# Tuning a two-helix minibinder against Exportin-4

The binder covered a mostly helical, largely hydrophobic face of Exportin-4, with polar and charged side chains around its margins. Every structure and binding outcome here came from computation, and none from experiment.

Target sequence: MMAAALGPPEVIAQLENAAKVLMAPPSMVNTEQRQHAEHIFLSFRKSKSPFAVCKHILETSKVDYVLFQAATAIMEAVVREWILLEKASIESLRTFLLTYVLQRPHKLWPVQFSLHC

Starting binder, 73 residues: MSKEKLKEFDEEQKKIAKEGEKAFKKTLSSDSKDSKKAFRAFLRKTFELLILLIELLLEDEEEEEEKKKKKKK

Predicted complex (target, then binder):
Amino acid sequence: MMAAALGPPEVIAQLENAAKVLMAPPSMVNTEQRQHAEHIFLSFRKSKSPFAVCKHILETSKVDYVLFQAATAIMEAVVREWILLEKASIESLRTFLLTYVLQRPHKLWPVQFSLHC
Amino acid sequence: MSKEKLKEFDEEQKKIAKEGEKAFKKTLSSDSKDSKKAFRAFLRKTFELLILLIELLLEDEEEEEEKKKKKKK
Repeated sequence: MMAAALGPPEVIAQLENAAKVLMAPPSMVNTEQRQHAEHIFLSFRKSKSPFAVCKHILETSKVDYVLFQAATAIMEAVVREWILLEKASIESLRTFLLTYVLQRPHKLWPVQFSLHC
Repeated sequence: MSKEKLKEFDEEQKKIAKEGEKAFKKTLSSDSKDSKKAFRAFLRKTFELLILLIELLLEDEEEEEEKKKKKKK
């Protein structure tokens, strides 16, 4: 039996699809689908060393809930794994987050769903 | 960084995460721009808390490195 490892693009697609389920009206998704979507995010939050995946999420996703989950996952992973983190990795993450916040102030505040208004 | 400081940050993060989930659920029920703005405000706070945590970790690492240099002398 071959075990498939999910890379960052596949993880991002999985999370964005799960977010669509959570955002769907109750008439379009049943309780089992919604619970499965919630489990996907809970499992993602427990992943070890999610930093590379979360960086890709922050760089590519436009889904606010997925961005929120990525930021939360990074924080939880830092708290959980801080004694294992090398200083260079922490500094790289700091630089990434500062650059991200400073270079993309509107990406988190206004949603681009009105591009053609 | 001491385990006590990390525990305090973890507790604050969980509180903000719970409020963020509440704000997200309001965007599902109210479907208003005000509720979406409130959710984005929690997203911003999550990033701000994360940056603060990382700065504190870097400060602790600098202190530990200075202690190691003094012990080697």

Binder helix 1 ran from target W82 across M75 to L22 and M23, while helix 2 stretched from target D64 over L97 to K87. Each design was compared with its parent, the best design up to that point, and changes always refer to binder positions.

## The surface around target F68 and M75

Introducing F39Y/L50D sharply decreased predicted affinity. Binder Y39 kept the phenylalanine's contacts with target D64, Y65 and F68. Binder L50 had nestled against target I74, M75 and L97, but aspartate reached only M75, and the binder shifted. Putting a carboxylate into that greasy patch was the likelier problem, although neither change was tried alone.

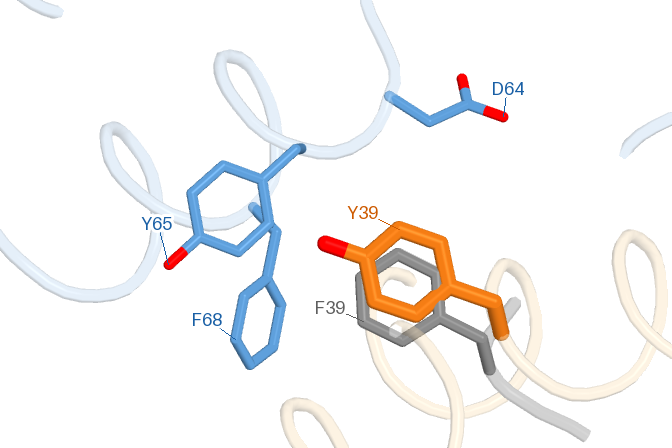
F39Y beside target D64, Y65 and F68, with the old side chain gray, the new one orange and target residues blue. Each close-up shows one of several predicted models, with close polar atoms joined by dashes; a bond that most other predictions lack is treated as absent in the text.

With Q13Y/E21V, modelled binding got worse. Binder Y13 kept target M75 and E76 as neighbors, reached T72 and hydrogen-bonded to E76. Valine at 21, however, had no lasting contact, whereas glutamate had hydrogen-bonded to target Y65 and Q69. That loss may have outweighed anything the tyrosine offered.

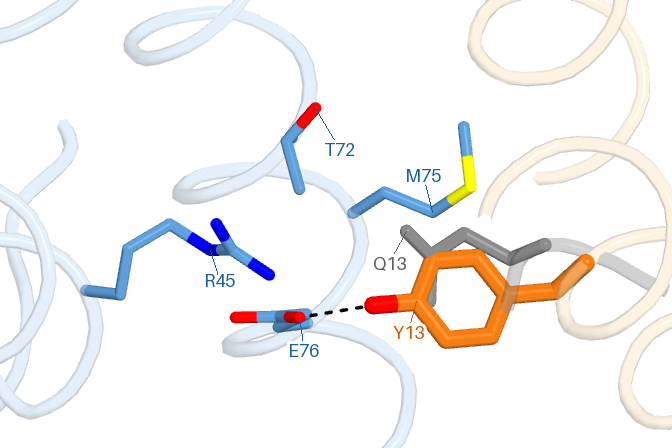
Q13Y with target R45, T72, M75 and E76.

Predicted binding by L6A/A17V/F39V/E65Q trailed far behind the parent's. Binder V17 gained a contact with target T72, but the other changes all gave something up. Alanine at 6 let go of target W82, valine at 39 only grazed D64 and left the Y65 and F68 rings, and glutamine at 65 lost the salt bridge to K87. The damage may have been cumulative.

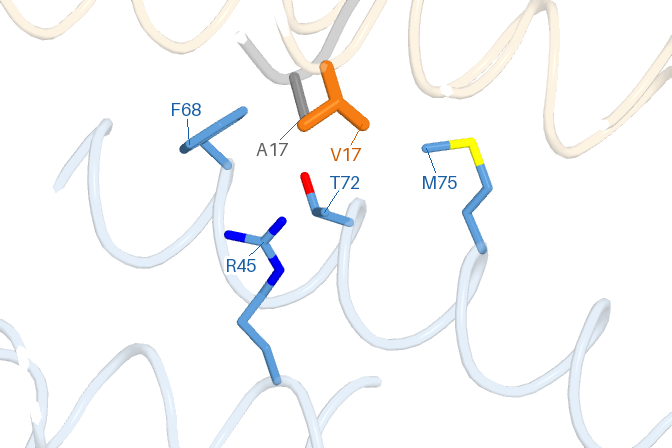
A17V among target R45, F68, T72 and M75.

If tested, E21W/R40N would be expected to come out far behind the parent. Binder W21 still leaned on target Y65 but made neither of the glutamate's hydrogen bonds. Binder N40 exchanged the arginine's salt bridge to target D64 for a hydrogen bond to R104. Bulk at 21 seemed a poor substitute for polar pairing, though either change could have contributed.

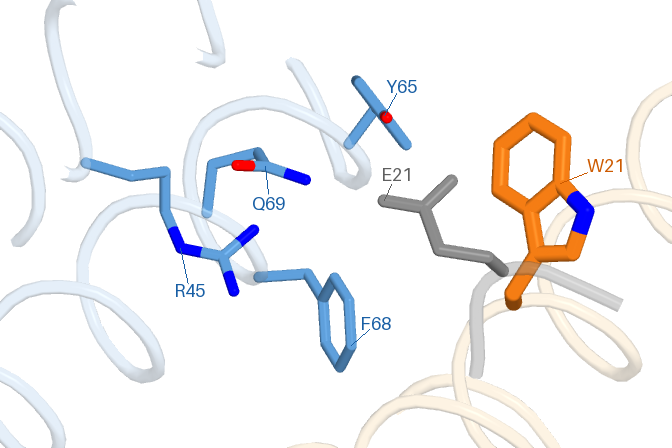
E21W near target R45, Y65, F68 and Q69.

## Along helix 2 and opposite it

Introducing F47Y/L49H left predicted affinity about unchanged. Binder Y47 stayed against target L58, A71 and Y100, trading L97 and V101 for W109, and H49 met target M75 as leucine had. The site apparently accepted somewhat more polar side chains that filled similar space.

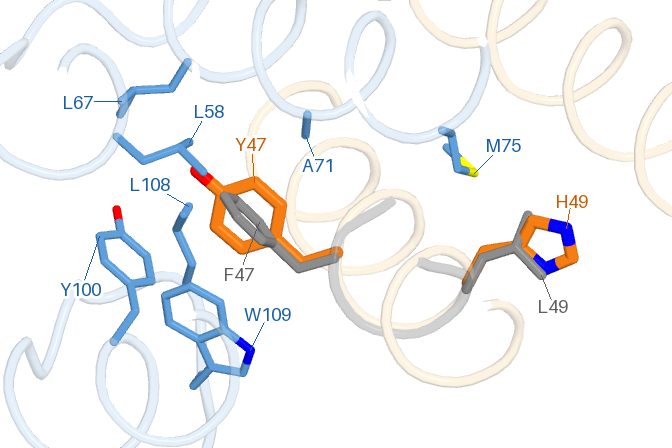
F47Y and L49H with target L58, L67, A71, M75, Y100, L108 and W109.

For E19K/E55T, computed binding got better. Position 19 made no lasting target contact before or after, and position 55 only brushed target R94 in both forms. Elsewhere, binder F9 picked up target M75 and binder E48 picked up F113. Removing two negative charges may have acted indirectly, but the changed residues' own contacts did not explain the gain. This became the parent.

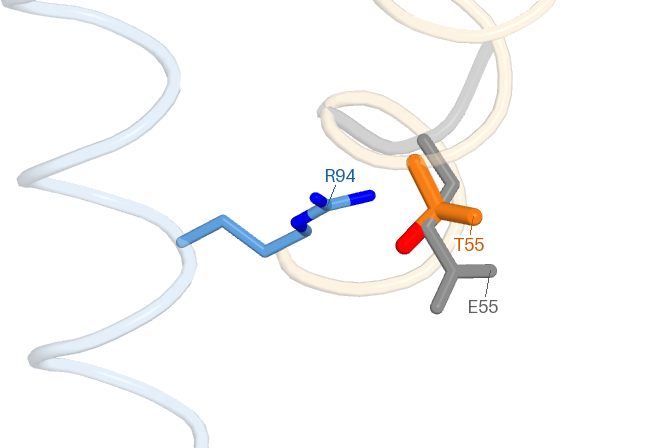
E55T next to target R94.

Predicted binding by E21F/R40N/L53F/L58N fell far short of the parent's. The variant could not be placed reliably on the target, so its contacts were unknown. The replaced residues had supplied hydrogen bonds to target Y65 and Q69, a salt bridge to D64, and leucine contacts around V78 and I90. No single culprit could be picked out.

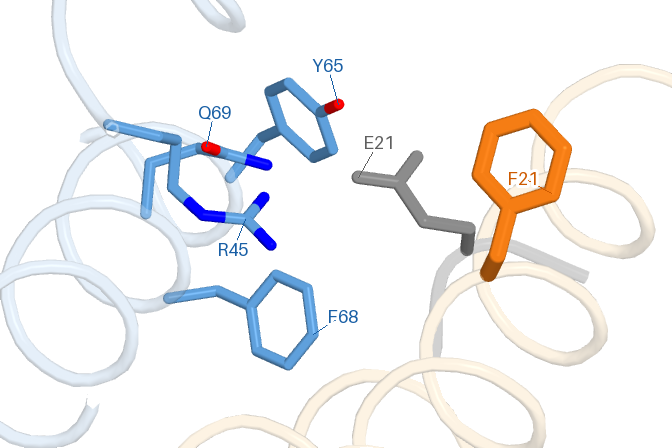
E21F with target R45, Y65, F68 and Q69, the variant overlaid on the earlier design's pose.

K25R/L43V would be expected to finish level with the parent. Neither lysine nor arginine at 25 engaged the target steadily. Binder V43 kept target F68 but lost the leucine's contacts with L67 and L108, suggesting that this position did not need its full reach.

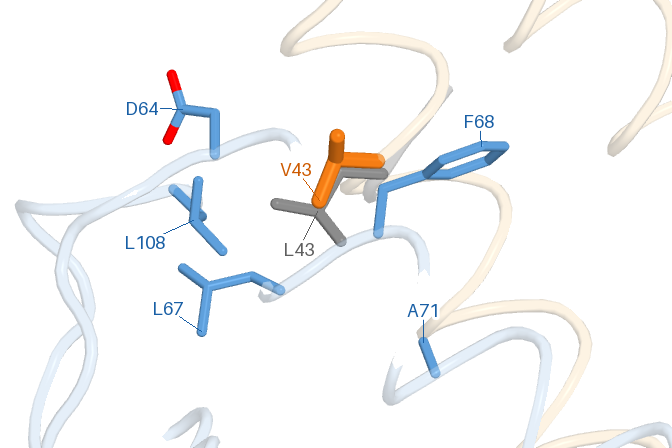
L43V among target D64, L67, F68, A71 and L108.

## Target R45, the L22 edge and the L97 patch

Introducing A17Y/L28V increased predicted affinity. Binder A17 had scarcely reached target R45, F68 and T72. Tyrosine lay against all of them and hydrogen-bonded to R45 and Q69, its ring and hydroxyl suiting a mixed aromatic and polar site. Binder V28 kept target M23 but lost L22, so the tyrosine was the more plausible source of the gain, though it was not isolated. Both changes were carried forward.

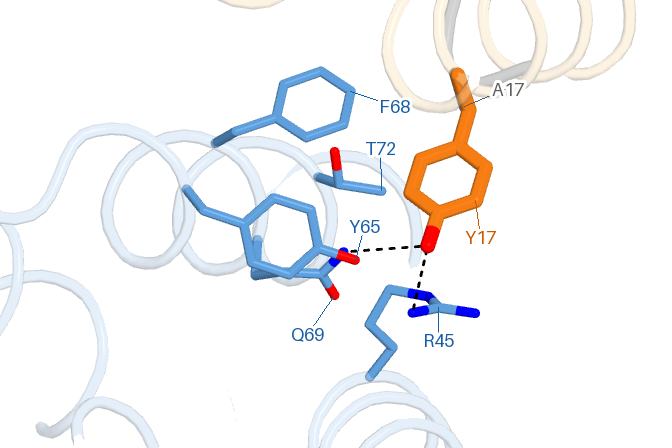
A17Y with target R45, Y65, F68, Q69 and T72.

With F24M/V28W/F47I/I54Q, modelled binding got worse, and the binder moved on the target. Binder M24 left target L22 and M23 for D64 and F68, while W28 covered L22, M23 and Y65. Binder I47 touched target L97, L98 and V101 but lost the ring's contacts with L58, A71, Y100 and W109. Binder Q54 hydrogen-bonded to target R94 but left L93. Poorer hydrophobic filling along helix 2 was one possible cause.

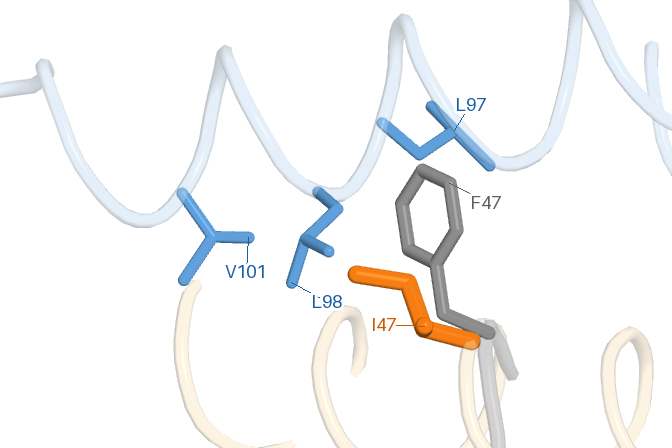
F47I by target L97, L98 and V101, with the old binder superimposed on the new pose.

Predicted binding by V28S/R44I/F47V/I54Y lagged far behind the parent's. Binder S28 still touched target M23, and Y54 added V78 and I90 to the isoleucine's partners. But I44 lost the arginine's hold on target W109 and F113, and V47 lost target L58, A71 and W109. Those neighboring losses may have overwhelmed the extra contacts at 54.

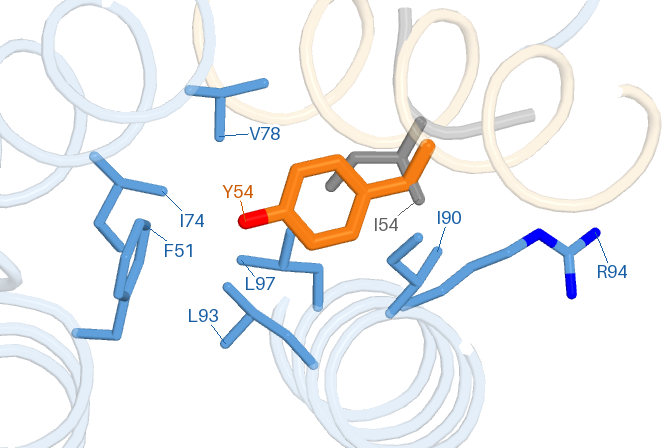
I54Y amid target F51, I74, V78, I90, L93, R94 and L97.

In a test, V28K/L43I would be expected to match the parent. Binder K28 touched target L22 and M23 and hydrogen-bonded to the L22 backbone. Binder I43 kept target F68, trading L67 and W109 for D64. Both positions appeared forgiving, although a gain at one could have hidden a loss at the other.

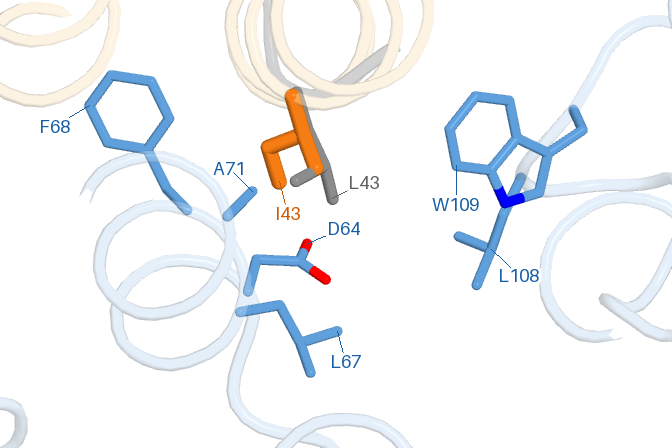
L43I with target D64, L67, F68, A71, L108 and W109.

## The ends of the interface and the middle of helix 2

Introducing D10A/E21P greatly decreased predicted affinity. Alanine at 10 still met target V79, as aspartate had. Proline at 21 lost the hydrogen bonds to target Y65 and Q69, and the binder shifted. Lacking a backbone NH, proline may also have distorted helix 1.

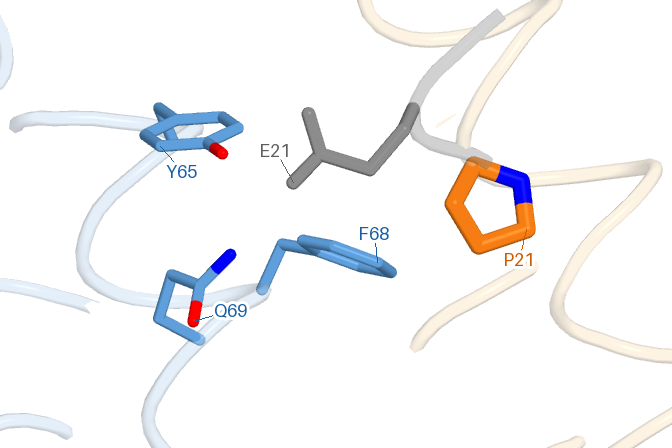
E21P opposite target Y65, F68 and Q69.

When it came to D10E/K36L/R40L/E61M, computed binding got better. Binder E10 stayed on target V79, and position 36 remained without a steady partner. Binder L40 still touched target D64 but gave up L108 and the salt bridge, so that bridge was evidently dispensable here. Binder M61 added target I90 to the existing K87 contact, a sensible fit for a flexible nonpolar chain, and binder T55 gained a hydrogen bond to target R94. Credit could not be divided, and all four changes entered the parent.

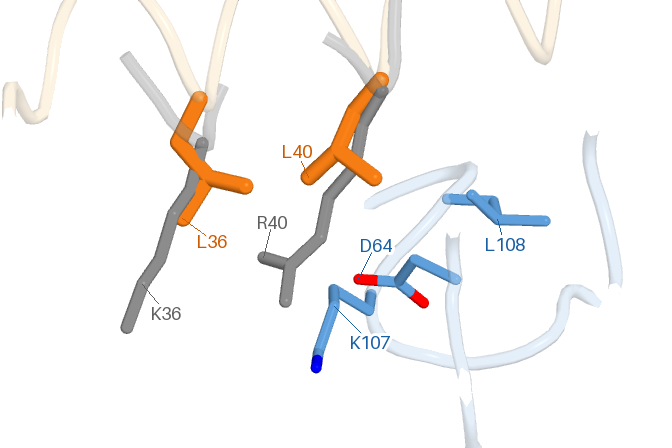
R40L and K36L near target D64, K107 and L108.

Predicted binding by M1L/L40I/L53N/L58I was far weaker than the parent's. Binder L1 gained firmer contact with target W82, I40 moved from target D64 to L108, and I58 kept target I90, E91 and R94. Binder N53 held target M75 but lost V78, as did the unchanged binder I54. A polar amide on this nonpolar patch was a likely cost, and the new isoleucines may also have favored the helix less than leucines.

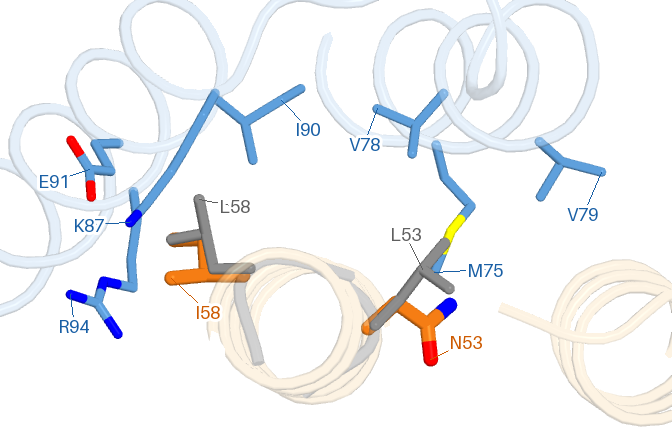
L58I and L53N with target M75, V78, V79, K87, I90, E91 and R94.

L6I/F39L/F47S/T55E would be expected to come out behind the parent. Binder I6 and L39 kept their predecessors' partners, and E55 turned the hydrogen bond to target R94 into a salt bridge. Binder S47, though, merely skimmed target V101 and W109, vacating the space against L58, A71, L97 and Y100. Losing the ring was the most evident explanation.

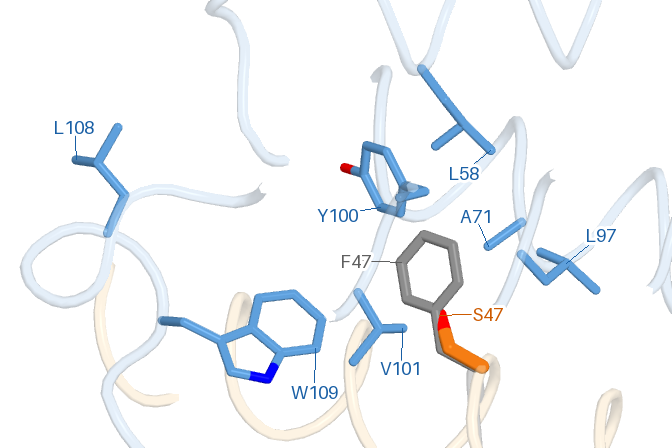
F47S with target L58, A71, L97, Y100, V101, L108 and W109.

## What this surface asks of a binder

The best design combined E19K/E55T, A17Y/L28V and D10E/K36L/R40L/E61M. It was predicted to bind far better than the starting binder, with a confidently modelled interface.

Final sequence: MSKEKLKEFEEEQKKIYKKGEKAFKKTVSSDSKDSLKAFLAFLRKTFELLILLITLLLEDMEEEEEKKKKKKK

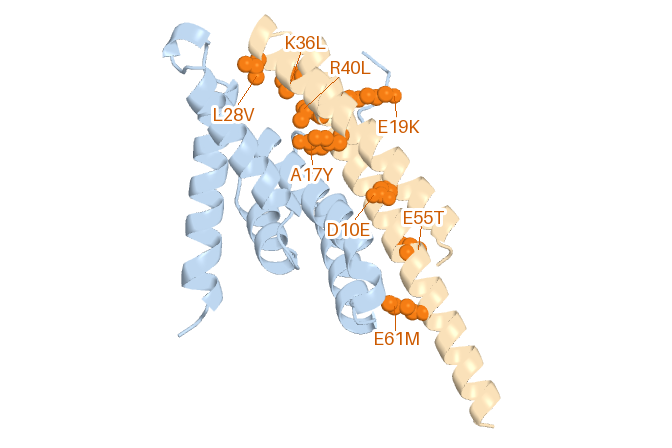
The final complex, with the target pale blue, the binder pale orange and side chains differing from the start as orange spheres.

The predictions favored a hydrophobic stripe on helix 2. That meant an aromatic ring at binder 47 against target A71, Y100 and W109, and nonpolar side chains at binder 50, 53 and 54 over target I74, M75, V78 and L93. Binder F39 covered target Y65 and F68, while L6 and M61 extended the nonpolar contact to target W82 and I90.

On helix 1, the predictions favored tyrosine at 17 and glutamate at 21, which hydrogen-bonded to target R45, Y65 and Q69 between them. Binder 28, 43 and 49 allowed some variety, and 40 did not need a positive charge.

Since changes always came in groups, the warnings are inferences. The predictions argued against replacing binder E21 with a hydrophobe or proline, removing the ring at 47, or putting small polar side chains at 50 or 53.